Mutations in a minibinder designed against the gliding motility lipoprotein GldH

The surface of GldH covered by the binder consisted of β-strands and neighbouring loops, where aromatic side chains lay among many arginines and lysines. GldH is a gliding motility lipoprotein of the Bacteroidota, and the binder was a 74-residue miniprotein. Every structure, and every gain, loss or absence of change described here, was estimated by computation and not measured.

Target sequence: MKHLSVFILILFTMISCTNHNGVYFEKSVPLEKHNWQRFHNIDFNVPVKKDKLLDFSMVFKYNEDFKDVWLPVNITFTTPGGEIRTRNYRFSLLNRKTRKKLGTTINHITTVVINIRKEMPFSANGDCVVSIEKRIPKMDTYGIVEVGLRVVESQPKAAPKEKAS

Starting binder sequence: MELDLDDVEPLGMNWFSEIDLETGEEVVVVQVDAKDAEEARAEMEEALAEEGVDAEVDSVEYEDGSYEVRLKAA

Backbone model:
């Protein structure tokens, strides 16, 4: 009688070990009082491998207290190969043509997944540090709920449509 | 021939800037999802015209898994 319960537990554990649709790395930083303060850089340590191409996205969650339609950030990649690359991004929070908010709003919180870089190669194994710096020229920016990083393995070739059905 | 960064914001497209180490000037690059470079250029030119941005496409390169469209002042 108890062998069925053990079998179900083992099966449940195996299901929990599956990838979330190929997610390689995902972490989020909830901001205290929904406030992103100036000089508070948000850092992620992403373990990377030589010969593995990765796609990097920022997961940005905000509420109605954040009134801007732009998200200006500096993003610095520091690779295990010693390469340091900083870009001054300007991300739009609105659809260009419709002017409607990008992303999905649930319970007054809007989540936007913003591509940073695709198919990024690495010359060495180790940690890639991704640092996100707010470039909004205010000490306090309210209404920012969470800043996260989502990394997936790149899909440079078209996948077969066997799963489309 | 210097592009004013404030003129790019009306595009409503994701972009970044970086400093050209040879000139010291800020270069604007727009990230465009397209099937090829010709479509990326066409989409960028459409957006520039629709929003009235006084800029031209300088180059289109496939890098990091997307088309990067470099802008210059018109």
């Amino acid at each position: 009688m108890k062998h069925l319960s053990v079998f179900i537990l083992i099966l449940f554990t195996m299901i929990s070990c599956t990838n979330h649709n190929g997610v390689y790395f995902e972490k989020s930083v909830p901001l205290e009082k929904h406030n992103w303060q100036r000089f508070h850089n948000i850092d992620f340590n992403v373990p990377v491998k030589k010969d593995k191409l990765l796609d990097f996205s920022m997961v940005f969650k905000y509420n109605e207290d954040f009134k801007d339609v732009w998200l200006p950030v500096n993003i610095t990649f520091t690779t295990p190969g010693g390469e340091i690359r900083t870009r001054n991004y300007r991300f739009s929070l609105l659809n260009r043509k419709t002017r409607k908010k990008l992303g999905t709003t649930i319970n007054h919180i809007t989540t936007v997944v913003i591509n940073i870089r695709k198919e990024m190669p690495f010359s060495a194994n180790g940690d890639c540090v991704v640092s996100i710096e707010k470039r909004i020229p205010k000490m306090d920016t309210y209404g920012i709920v969470e800043v996260g990083l989502r990394v997936v393995e790149s899909q440079p070739k078209a996948a077969p449509k066997e799963k489309a059905s | 021939m210097e592009l004013d960064l404030d003129d790019v914001e009306p595009l409503g497209m994701n972009w970044f800037s970086e400093i050209d180490l040879e000139t010291g000037e800020e270069v604007v690059v727009v990230q465009v999802d397209a099937k090829d470079a010709e479509e990326a250029r066409a989409e960028m030119e459409e957006a520039l015209a629709e929003e009235g941005v006084d800029a031209e496409v300088d180059s289109v390169e496939y890098e990091d898994g997307s088309y990067e469209v470099r802008l210059k002042a018109a």

In the starting model, the binder's first strand paired with the target strand carrying Asn88 and Arg90, while acidic binder residues met basic target residues nearby. Each step was compared with the template, the best design up to that point. All mutations were in the binder.

Step 1. The mutation p.Trp15Phe shortened an aromatic side chain in the first strand. Trp15 had rested against target Trp70 and Arg90, with a main-chain hydrogen bond to the latter. The result was a predicted loss, and the starting design remained the template. The variant could not be placed reliably on GldH. The smaller ring may have covered too little of this patch to anchor the binder in its starting form.

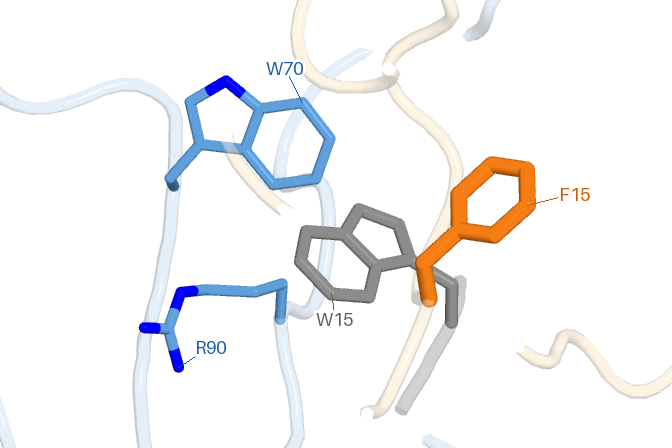
The p.Trp15Phe variant laid onto the template's pose beside target Trp70 and Arg90, with the old side chain gray, the new one orange and target residues blue. Dashes in these pictures mark polar contacts in a single prediction; the text goes by what most predictions agree on, which may be fewer bonds.

Step 2. In the second helix, p.Leu48Ile replaced a leucine that had no persistent contact with GldH. A predicted loss followed, and the mutation was dropped. No dependable binding arrangement emerged. Interface contacts did not explain this, although isoleucine branches close to the backbone and might have disturbed the helix or its packing within the binder.

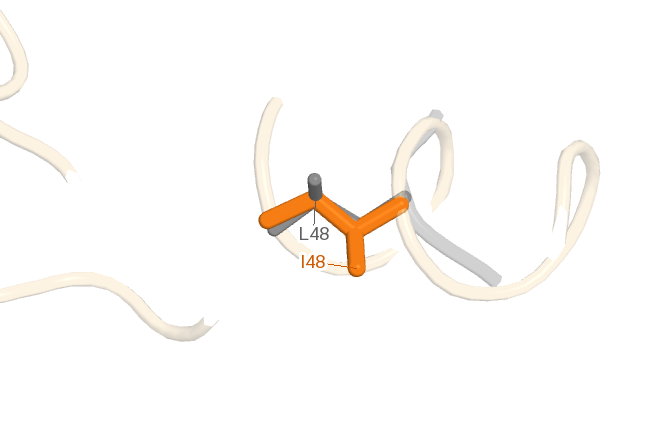
The p.Leu48Ile variant laid onto the template's pose, with no target residue near enough to draw.

Step 3. The mutation p.Asp64Asn removed a charge from a binder loop. Asp64 had formed salt bridges with target Arg85 and Arg117 and a main-chain hydrogen bond with Lys118. The prediction was essentially unchanged, so the template stood. Asn64 kept the main-chain bond and hydrogen-bonded to Arg117, while binder Glu68 lost its salt bridge with target Arg87. A neutral polar group apparently served about as well as a charged one.

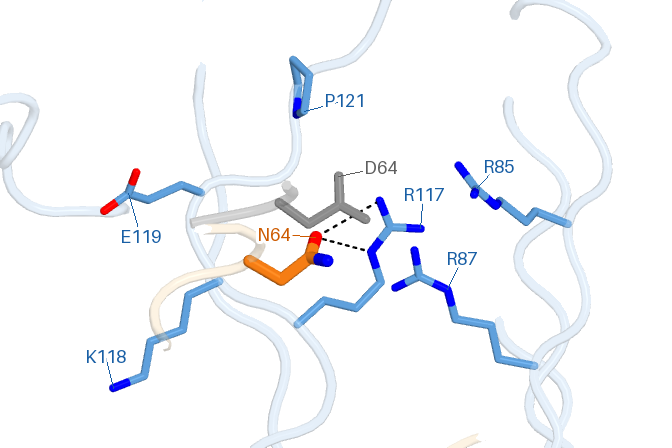
The p.Asp64Asn site with target Arg85, Arg87, Arg117, Lys118 and Glu119.

Step 4. With p.Ser17Gly, the first strand lost the side chain of a residue whose backbone had hydrogen-bonded to target Asn88. This gave a predicted loss and was not retained. The position of the binder became uncertain. Glycine can make the same backbone bond, but its flexibility probably made the strand less ready to pair.

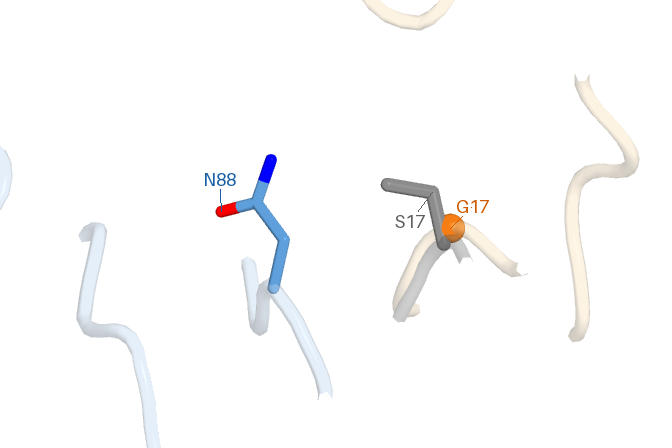
The p.Ser17Gly variant laid onto the template's pose near target Asn88.

Step 5. In the second strand, p.Gln31Met replaced a glutamine that had only grazed target Tyr89, Phe91 and Ile116. The variant showed a predicted gain and became the template. Met31 settled against Tyr89, and elsewhere binder Tyr62 came to lie on target Pro160. A flexible, nonpolar side chain probably suited this hydrophobic patch better than an amide, which is costly to withdraw from water without a hydrogen-bonding partner.

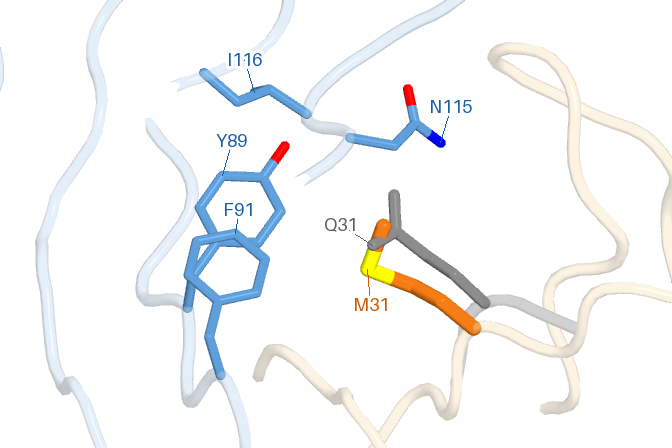
The p.Gln31Met site with target Tyr89, Phe91, Asn115 and Ile116.

Step 6. The pair p.Trp15Ser + p.Asp58Glu altered the tryptophan lying against target Trp70 and Arg90, and a third-strand aspartate with no regular target partner. The predicted loss was large, and both were discarded. The model gave no trustworthy placement for the complex. Removal of the aromatic ring was the likelier cause, since serine could cover little of the same surface, but neither mutation was tested alone.

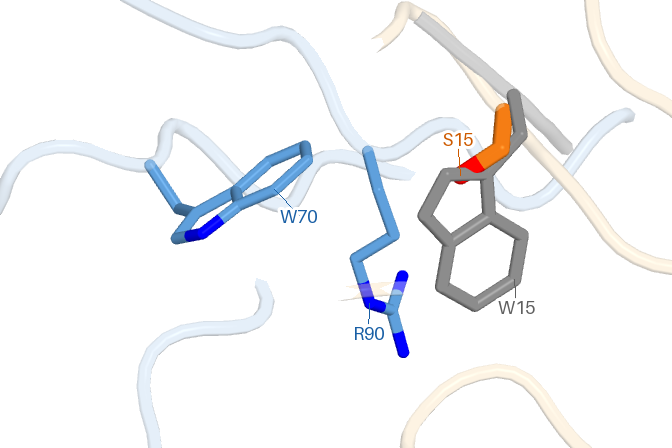
The p.Trp15Ser site near target Trp70 and Arg90, with the variant laid onto the template's pose.

Step 7. The combination p.Met13Pro + p.Phe16Met + p.Tyr67Phe came next. Met13, in a loop, had leaned on target Arg96; Phe16, in the first strand, had contacted Arg87 and Tyr89; and Tyr67, in the fourth strand, had brushed Pro160 and Lys161. A large predicted loss left the template as it was. The binder no longer had a well-defined position on GldH. Proline may have distorted the approach to the pairing strand, and methionine lacked the flat face of Phe16, but the individual effects could not be separated.

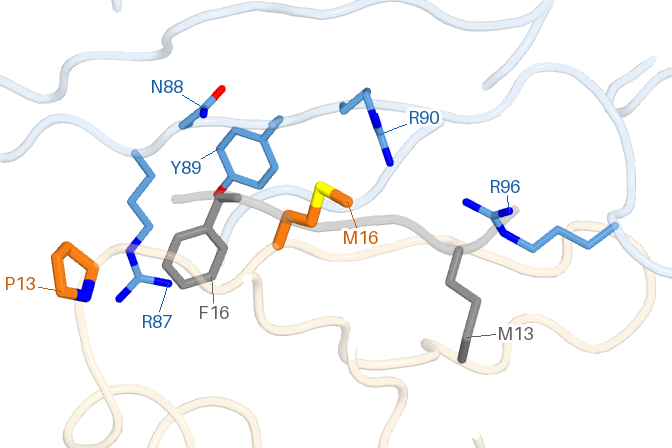
The p.Met13Pro and p.Phe16Met sites with target Arg87, Asn88, Tyr89, Arg90 and Arg96.

Step 8. In p.Leu5Pro + p.Ser17Thr, a first-helix leucine with no lasting target contact was changed along with the serine paired to target Asn88. Together they produced a predicted gain, and both were carried forward. Pro5 likewise stayed off the target, Thr17 only lightly touched Asn88, and binder Tyr62 lost its contact with target Pro160. The contacts therefore did not account for the gain. Threonine favors strands and proline is often accommodated at the start of a helix, so either might have steadied the binder itself.

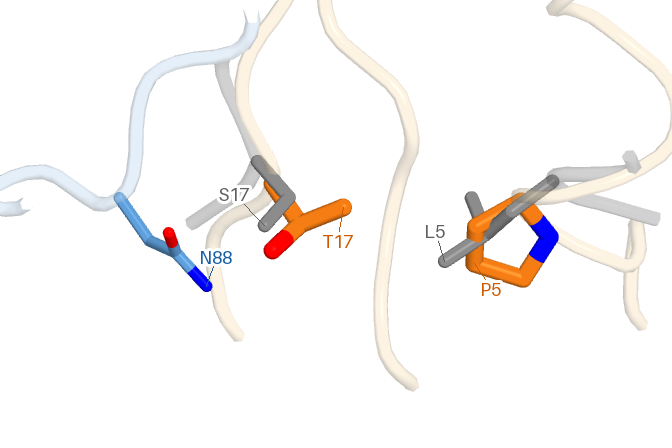
The p.Leu5Pro and p.Ser17Thr mutations, with target Asn88.

Step 9. Consecutive residues were replaced in p.Asn14Gln + p.Trp15Asp + p.Phe16Tyr. Asn14 had lain against target Phe91 and hydrogen-bonded to the backbone of Ser92, Trp15 had contacted Trp70 and Arg90, and Phe16 had contacted Arg87 and Tyr89. The set brought a large predicted loss and was rejected. No reliable model of the complex was obtained. Aspartate could in principle pair with Arg90 but offered no broad surface for Trp70; the longer Gln14 or the hydroxyl of Tyr16 may also have contributed.

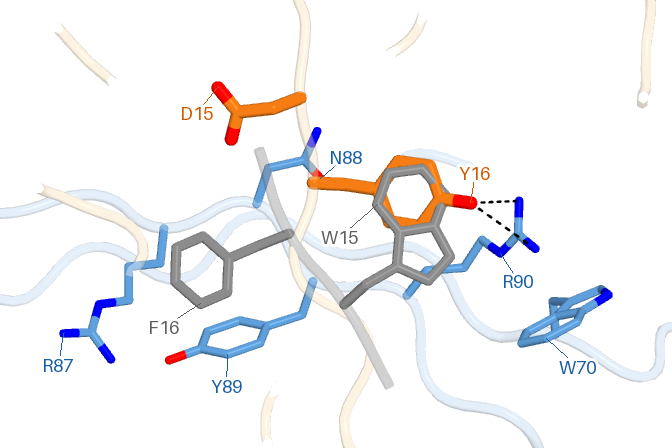
The p.Trp15Asp and p.Phe16Tyr sites with target Trp70, Arg87, Asn88, Tyr89 and Arg90.

Step 10. The mutations p.Trp15Phe + p.Met44Val again changed the ring facing target Trp70 and Arg90, this time with a second-helix methionine that had no consistent target contact. There was a large predicted loss, and neither was kept. The binder moved to a different pose, in which Phe15 merely skimmed target Asn88 and Val44 remained out of contact. Valine is a poor helix former and may have compounded the effect of the smaller ring.

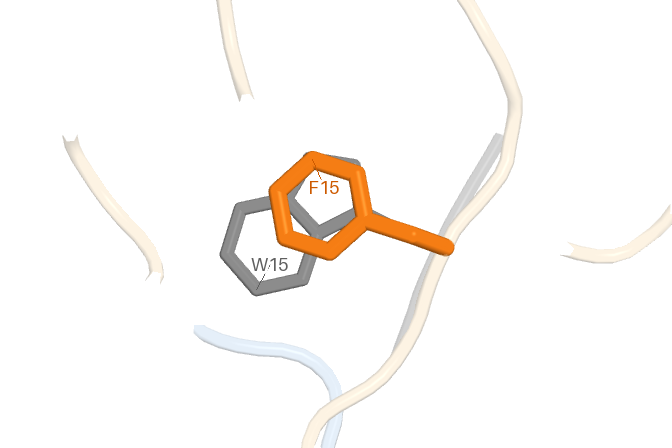
The p.Trp15Phe site with the template laid onto the variant's pose and no target residue within drawing range.

Step 11. In the first helix, p.Asp7Ala removed a carboxylate that had not engaged GldH in any sustained way. The outcome was a predicted loss, so Asp7 stayed. Ala7 did not engage the target either. Binder Thr17 made a main-chain hydrogen bond to target Asn88, while binder Tyr62 lost a hydrogen bond to target Glu119. These indirect changes gave no clear explanation, though less negative charge may have been a disadvantage against so basic a surface.

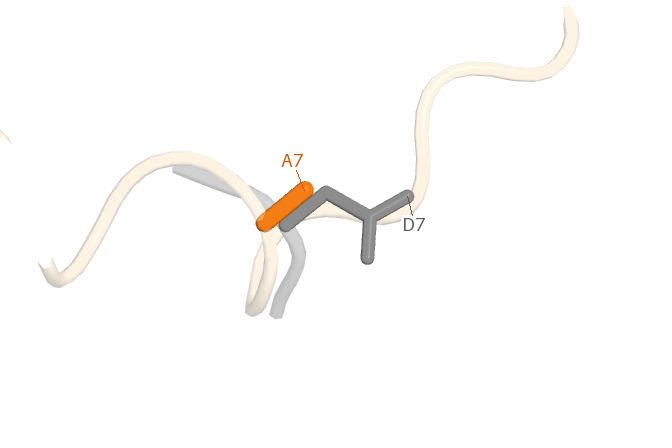
The p.Asp7Ala site, with no target residue close enough to show.

Step 12. The mutation p.Gly12Thr added a side chain to a loop residue that had been at the fringe of contact with target Trp70, Ser92, Leu94 and Arg96. No appreciable change was predicted, and the template kept glycine. Thr12 nestled against Leu94 and Arg96 and hydrogen-bonded to Arg99. Binder Thr17 also gained its main-chain bond to target Asn88, and binder Glu46 a salt bridge to Arg96. The new contacts may have been offset by strain in a loop that suited glycine.

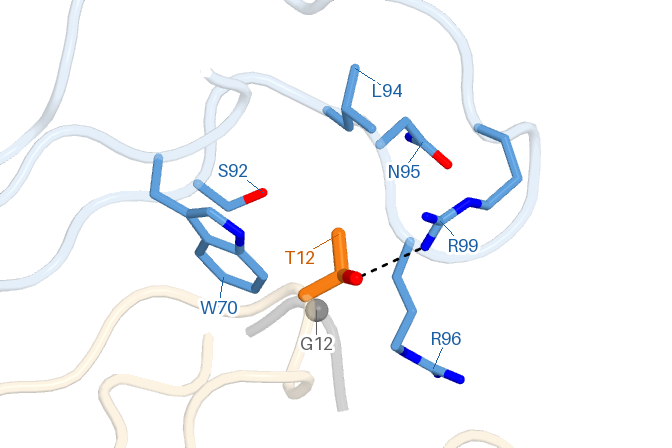
The p.Gly12Thr site with target Trp70, Ser92, Leu94, Asn95, Arg96 and Arg99.

Step 13. In the second strand, p.Glu26Leu exchanged a glutamate that lay outside the interface for a hydrophobic residue. The predicted effect was neutral, and the mutation was not adopted. Leu26 also found no target partner, which probably explained the tolerance. Evidently not every negative charge on the binder mattered.

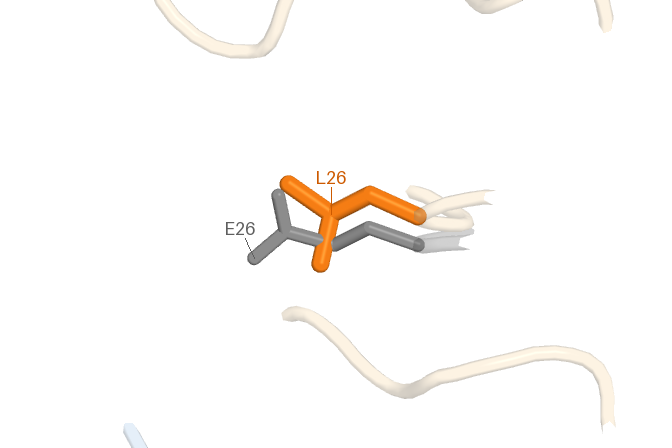
The p.Glu26Leu site, with no target residue near enough to draw.

Step 14. The combination p.Trp15Phe + p.Glu46Pro + p.Glu51Asp changed the ring against target Trp70 and Arg90 and two second-helix glutamates. Glu46 had formed a salt bridge with target Lys97, and Glu51 with Arg96 and Arg99. A predicted gain made this the new template. Phe15 preserved the tryptophan's contacts, including the main-chain bond, Pro46 made no lasting contact, and Asp51 bridged only to Arg96. Binder Asp6 and Glu9 gained salt bridges with target Arg90, and the backbone of binder Leu11 hydrogen-bonded to Arg96, which binder Ala47 no longer touched. The smaller ring may have let these acids reach Arg90, but no single mutation could be credited. Given steps 1 and 10, phenylalanine apparently depended on the surrounding sequence.

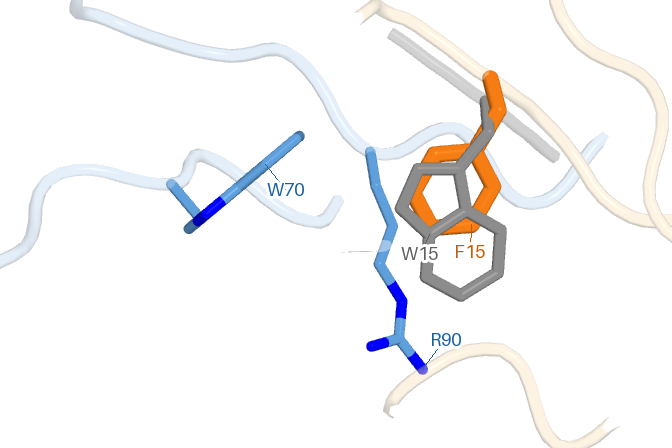
The p.Trp15Phe site with target Trp70 and Arg90.

Step 15. The mutation p.Glu18Thr shortened a first-strand residue that, in this template, only just reached target Arg87. It made no real difference to the prediction and was left aside. Thr18 had no regular contact with GldH. Probably little was given up because the glutamate had been so weakly engaged.

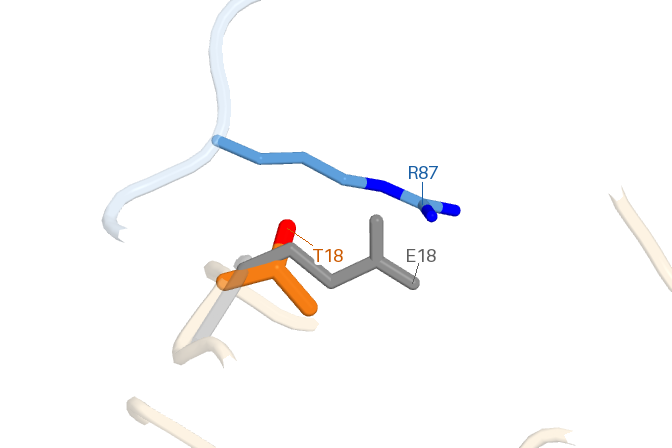
The p.Glu18Thr site with target Arg87.

Step 16. The set p.Phe15Arg + p.Glu18Arg + p.Asp58Glu replaced the ring on target Trp70 and Arg90, the glutamate skirting Arg87, and an aspartate away from the interface. The variant suffered a large predicted loss and was discarded. Arg15 kept the main-chain bond and still lay against Arg90, but it lost Trp70 and brought like charges together. Arg18 similarly approached target Arg87, while Glu58 stayed out of contact. Repulsion and lost aromatic packing were the likely causes, though their shares were unknown.

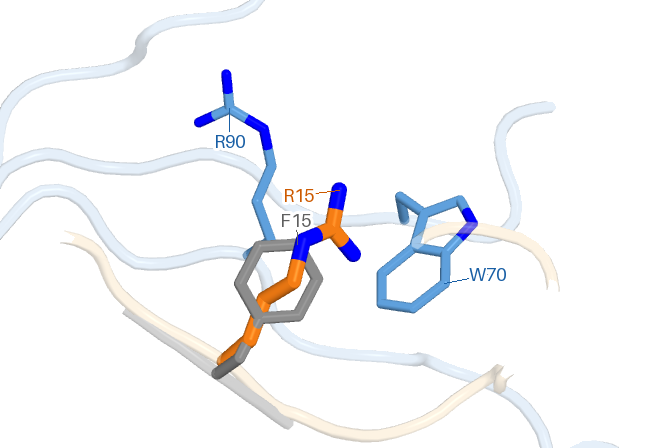
The p.Phe15Arg site with target Trp70 and Arg90.

Step 17. In the fourth strand, p.Glu68His replaced a glutamate that had formed a salt bridge with target Arg87. This yielded a predicted gain, and His68 entered the template. The histidine made only glancing contact with Arg87, but binder Glu18 now lay against that arginine and bridged to target Arg85, and binder Glu63 bridged to Arg87. Salt bridges from binder Glu50 to target Arg96 and from binder Asp64 to Arg85 disappeared. Removing an acid from a crowded cluster may have let the others pair more favorably with the arginines.

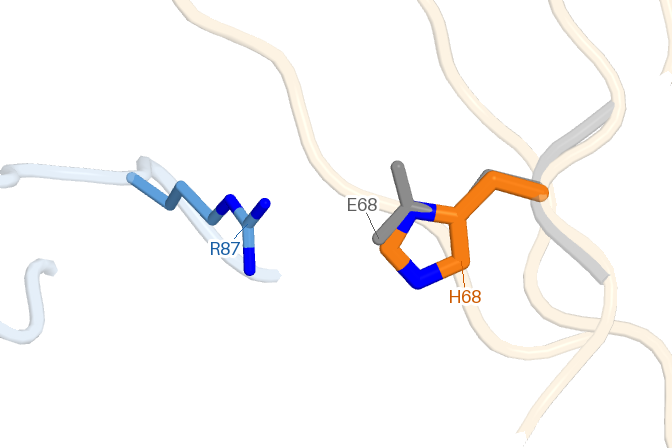
The p.Glu68His site with target Arg87.

Step 18. At the amino terminus, p.Met1Gln changed a residue with no stable hold on GldH. The prediction remained about level, and methionine was retained. Gln1 was equally uninvolved, as might be expected of a chain end away from the interface.

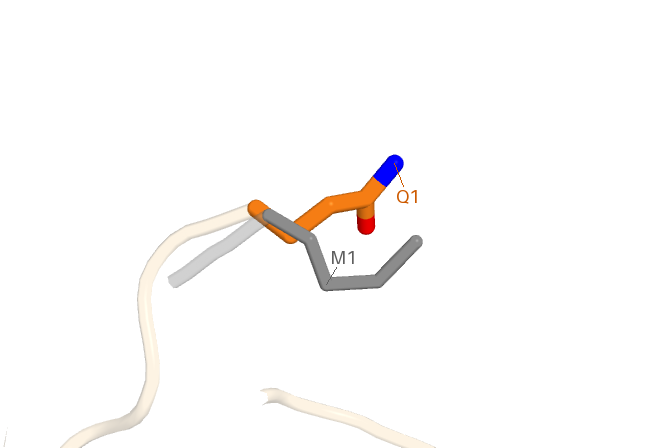
The p.Met1Gln site, with no target residue within drawing range.

Step 19. The mutation p.Pro46Glu restored the original second-helix residue in place of a proline that made no persistent target contact. No clear change was predicted, and the template kept Pro46. Glu46 did not recover its salt bridge with target Lys97, although binder Glu50 regained one with Arg96. Proline thus seemed unnecessary for maintaining the gain of step 14, at least with His68 present.

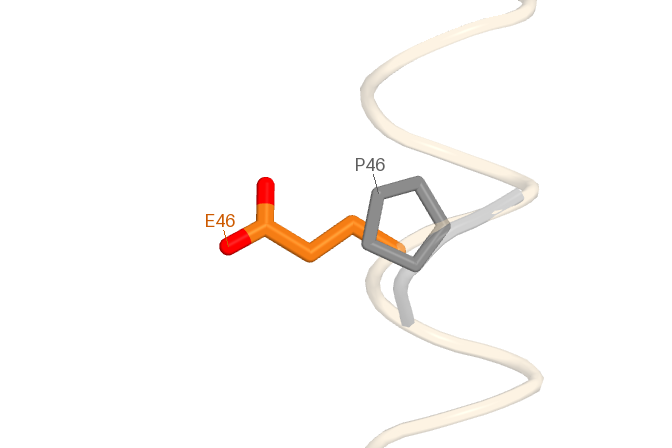
The p.Pro46Glu site, with no target residue close enough to show.

The best design overall was the template from step 17, which carried p.Leu5Pro + p.Trp15Phe + p.Ser17Thr + p.Gln31Met + p.Glu46Pro + p.Glu51Asp + p.Glu68His. It showed a large predicted gain over the starting design, and its interface was modelled with confidence.

Final binder sequence: MELDPDDVEPLGMNFFTEIDLETGEEVVVVMVDAKDAEEARAEMEPALAEDGVDAEVDSVEYEDGSYHVRLKAA

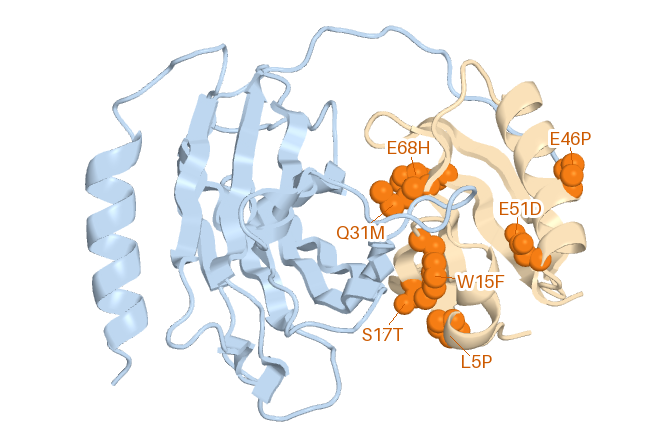
The whole final complex, with the target pale blue, the binder pale orange and the side chains that differ from the start as orange spheres.

The predictions favored a binder that paired its first strand with GldH through main-chain bonds from positions 15 and 17 to target Arg90 and Asn88. Position 15 called for an aromatic ring against target Trp70 and Arg90, with tryptophan serving in the earlier templates and phenylalanine only in a suitable background. Position 17 accepted serine or threonine, and position 31 preferred methionine to glutamine against target Tyr89. Binder Met13, Asn14 and Phe16 contacted target Arg96, Phe91 and Tyr89 respectively, although their importance was never tested singly.

Around this centre, the models favored well-placed acids: binder Asp6 and Glu9 at target Arg90, Asp51 at Arg96, and Glu18, Glu63 and Asp64 among Arg85, Arg87 and Arg117. Positions 64 and 65 also made main-chain bonds to target Lys118. More acid was not always better, since histidine was preferred at position 68 and neutral residues were tolerated at 18 and 64 in the templates tested. The predictions argued against glycine in the pairing strand, isoleucine at position 48 and alanine at position 7. They also warned, from combined mutations only, against small or charged residues at position 15 and against arginines facing those of the target.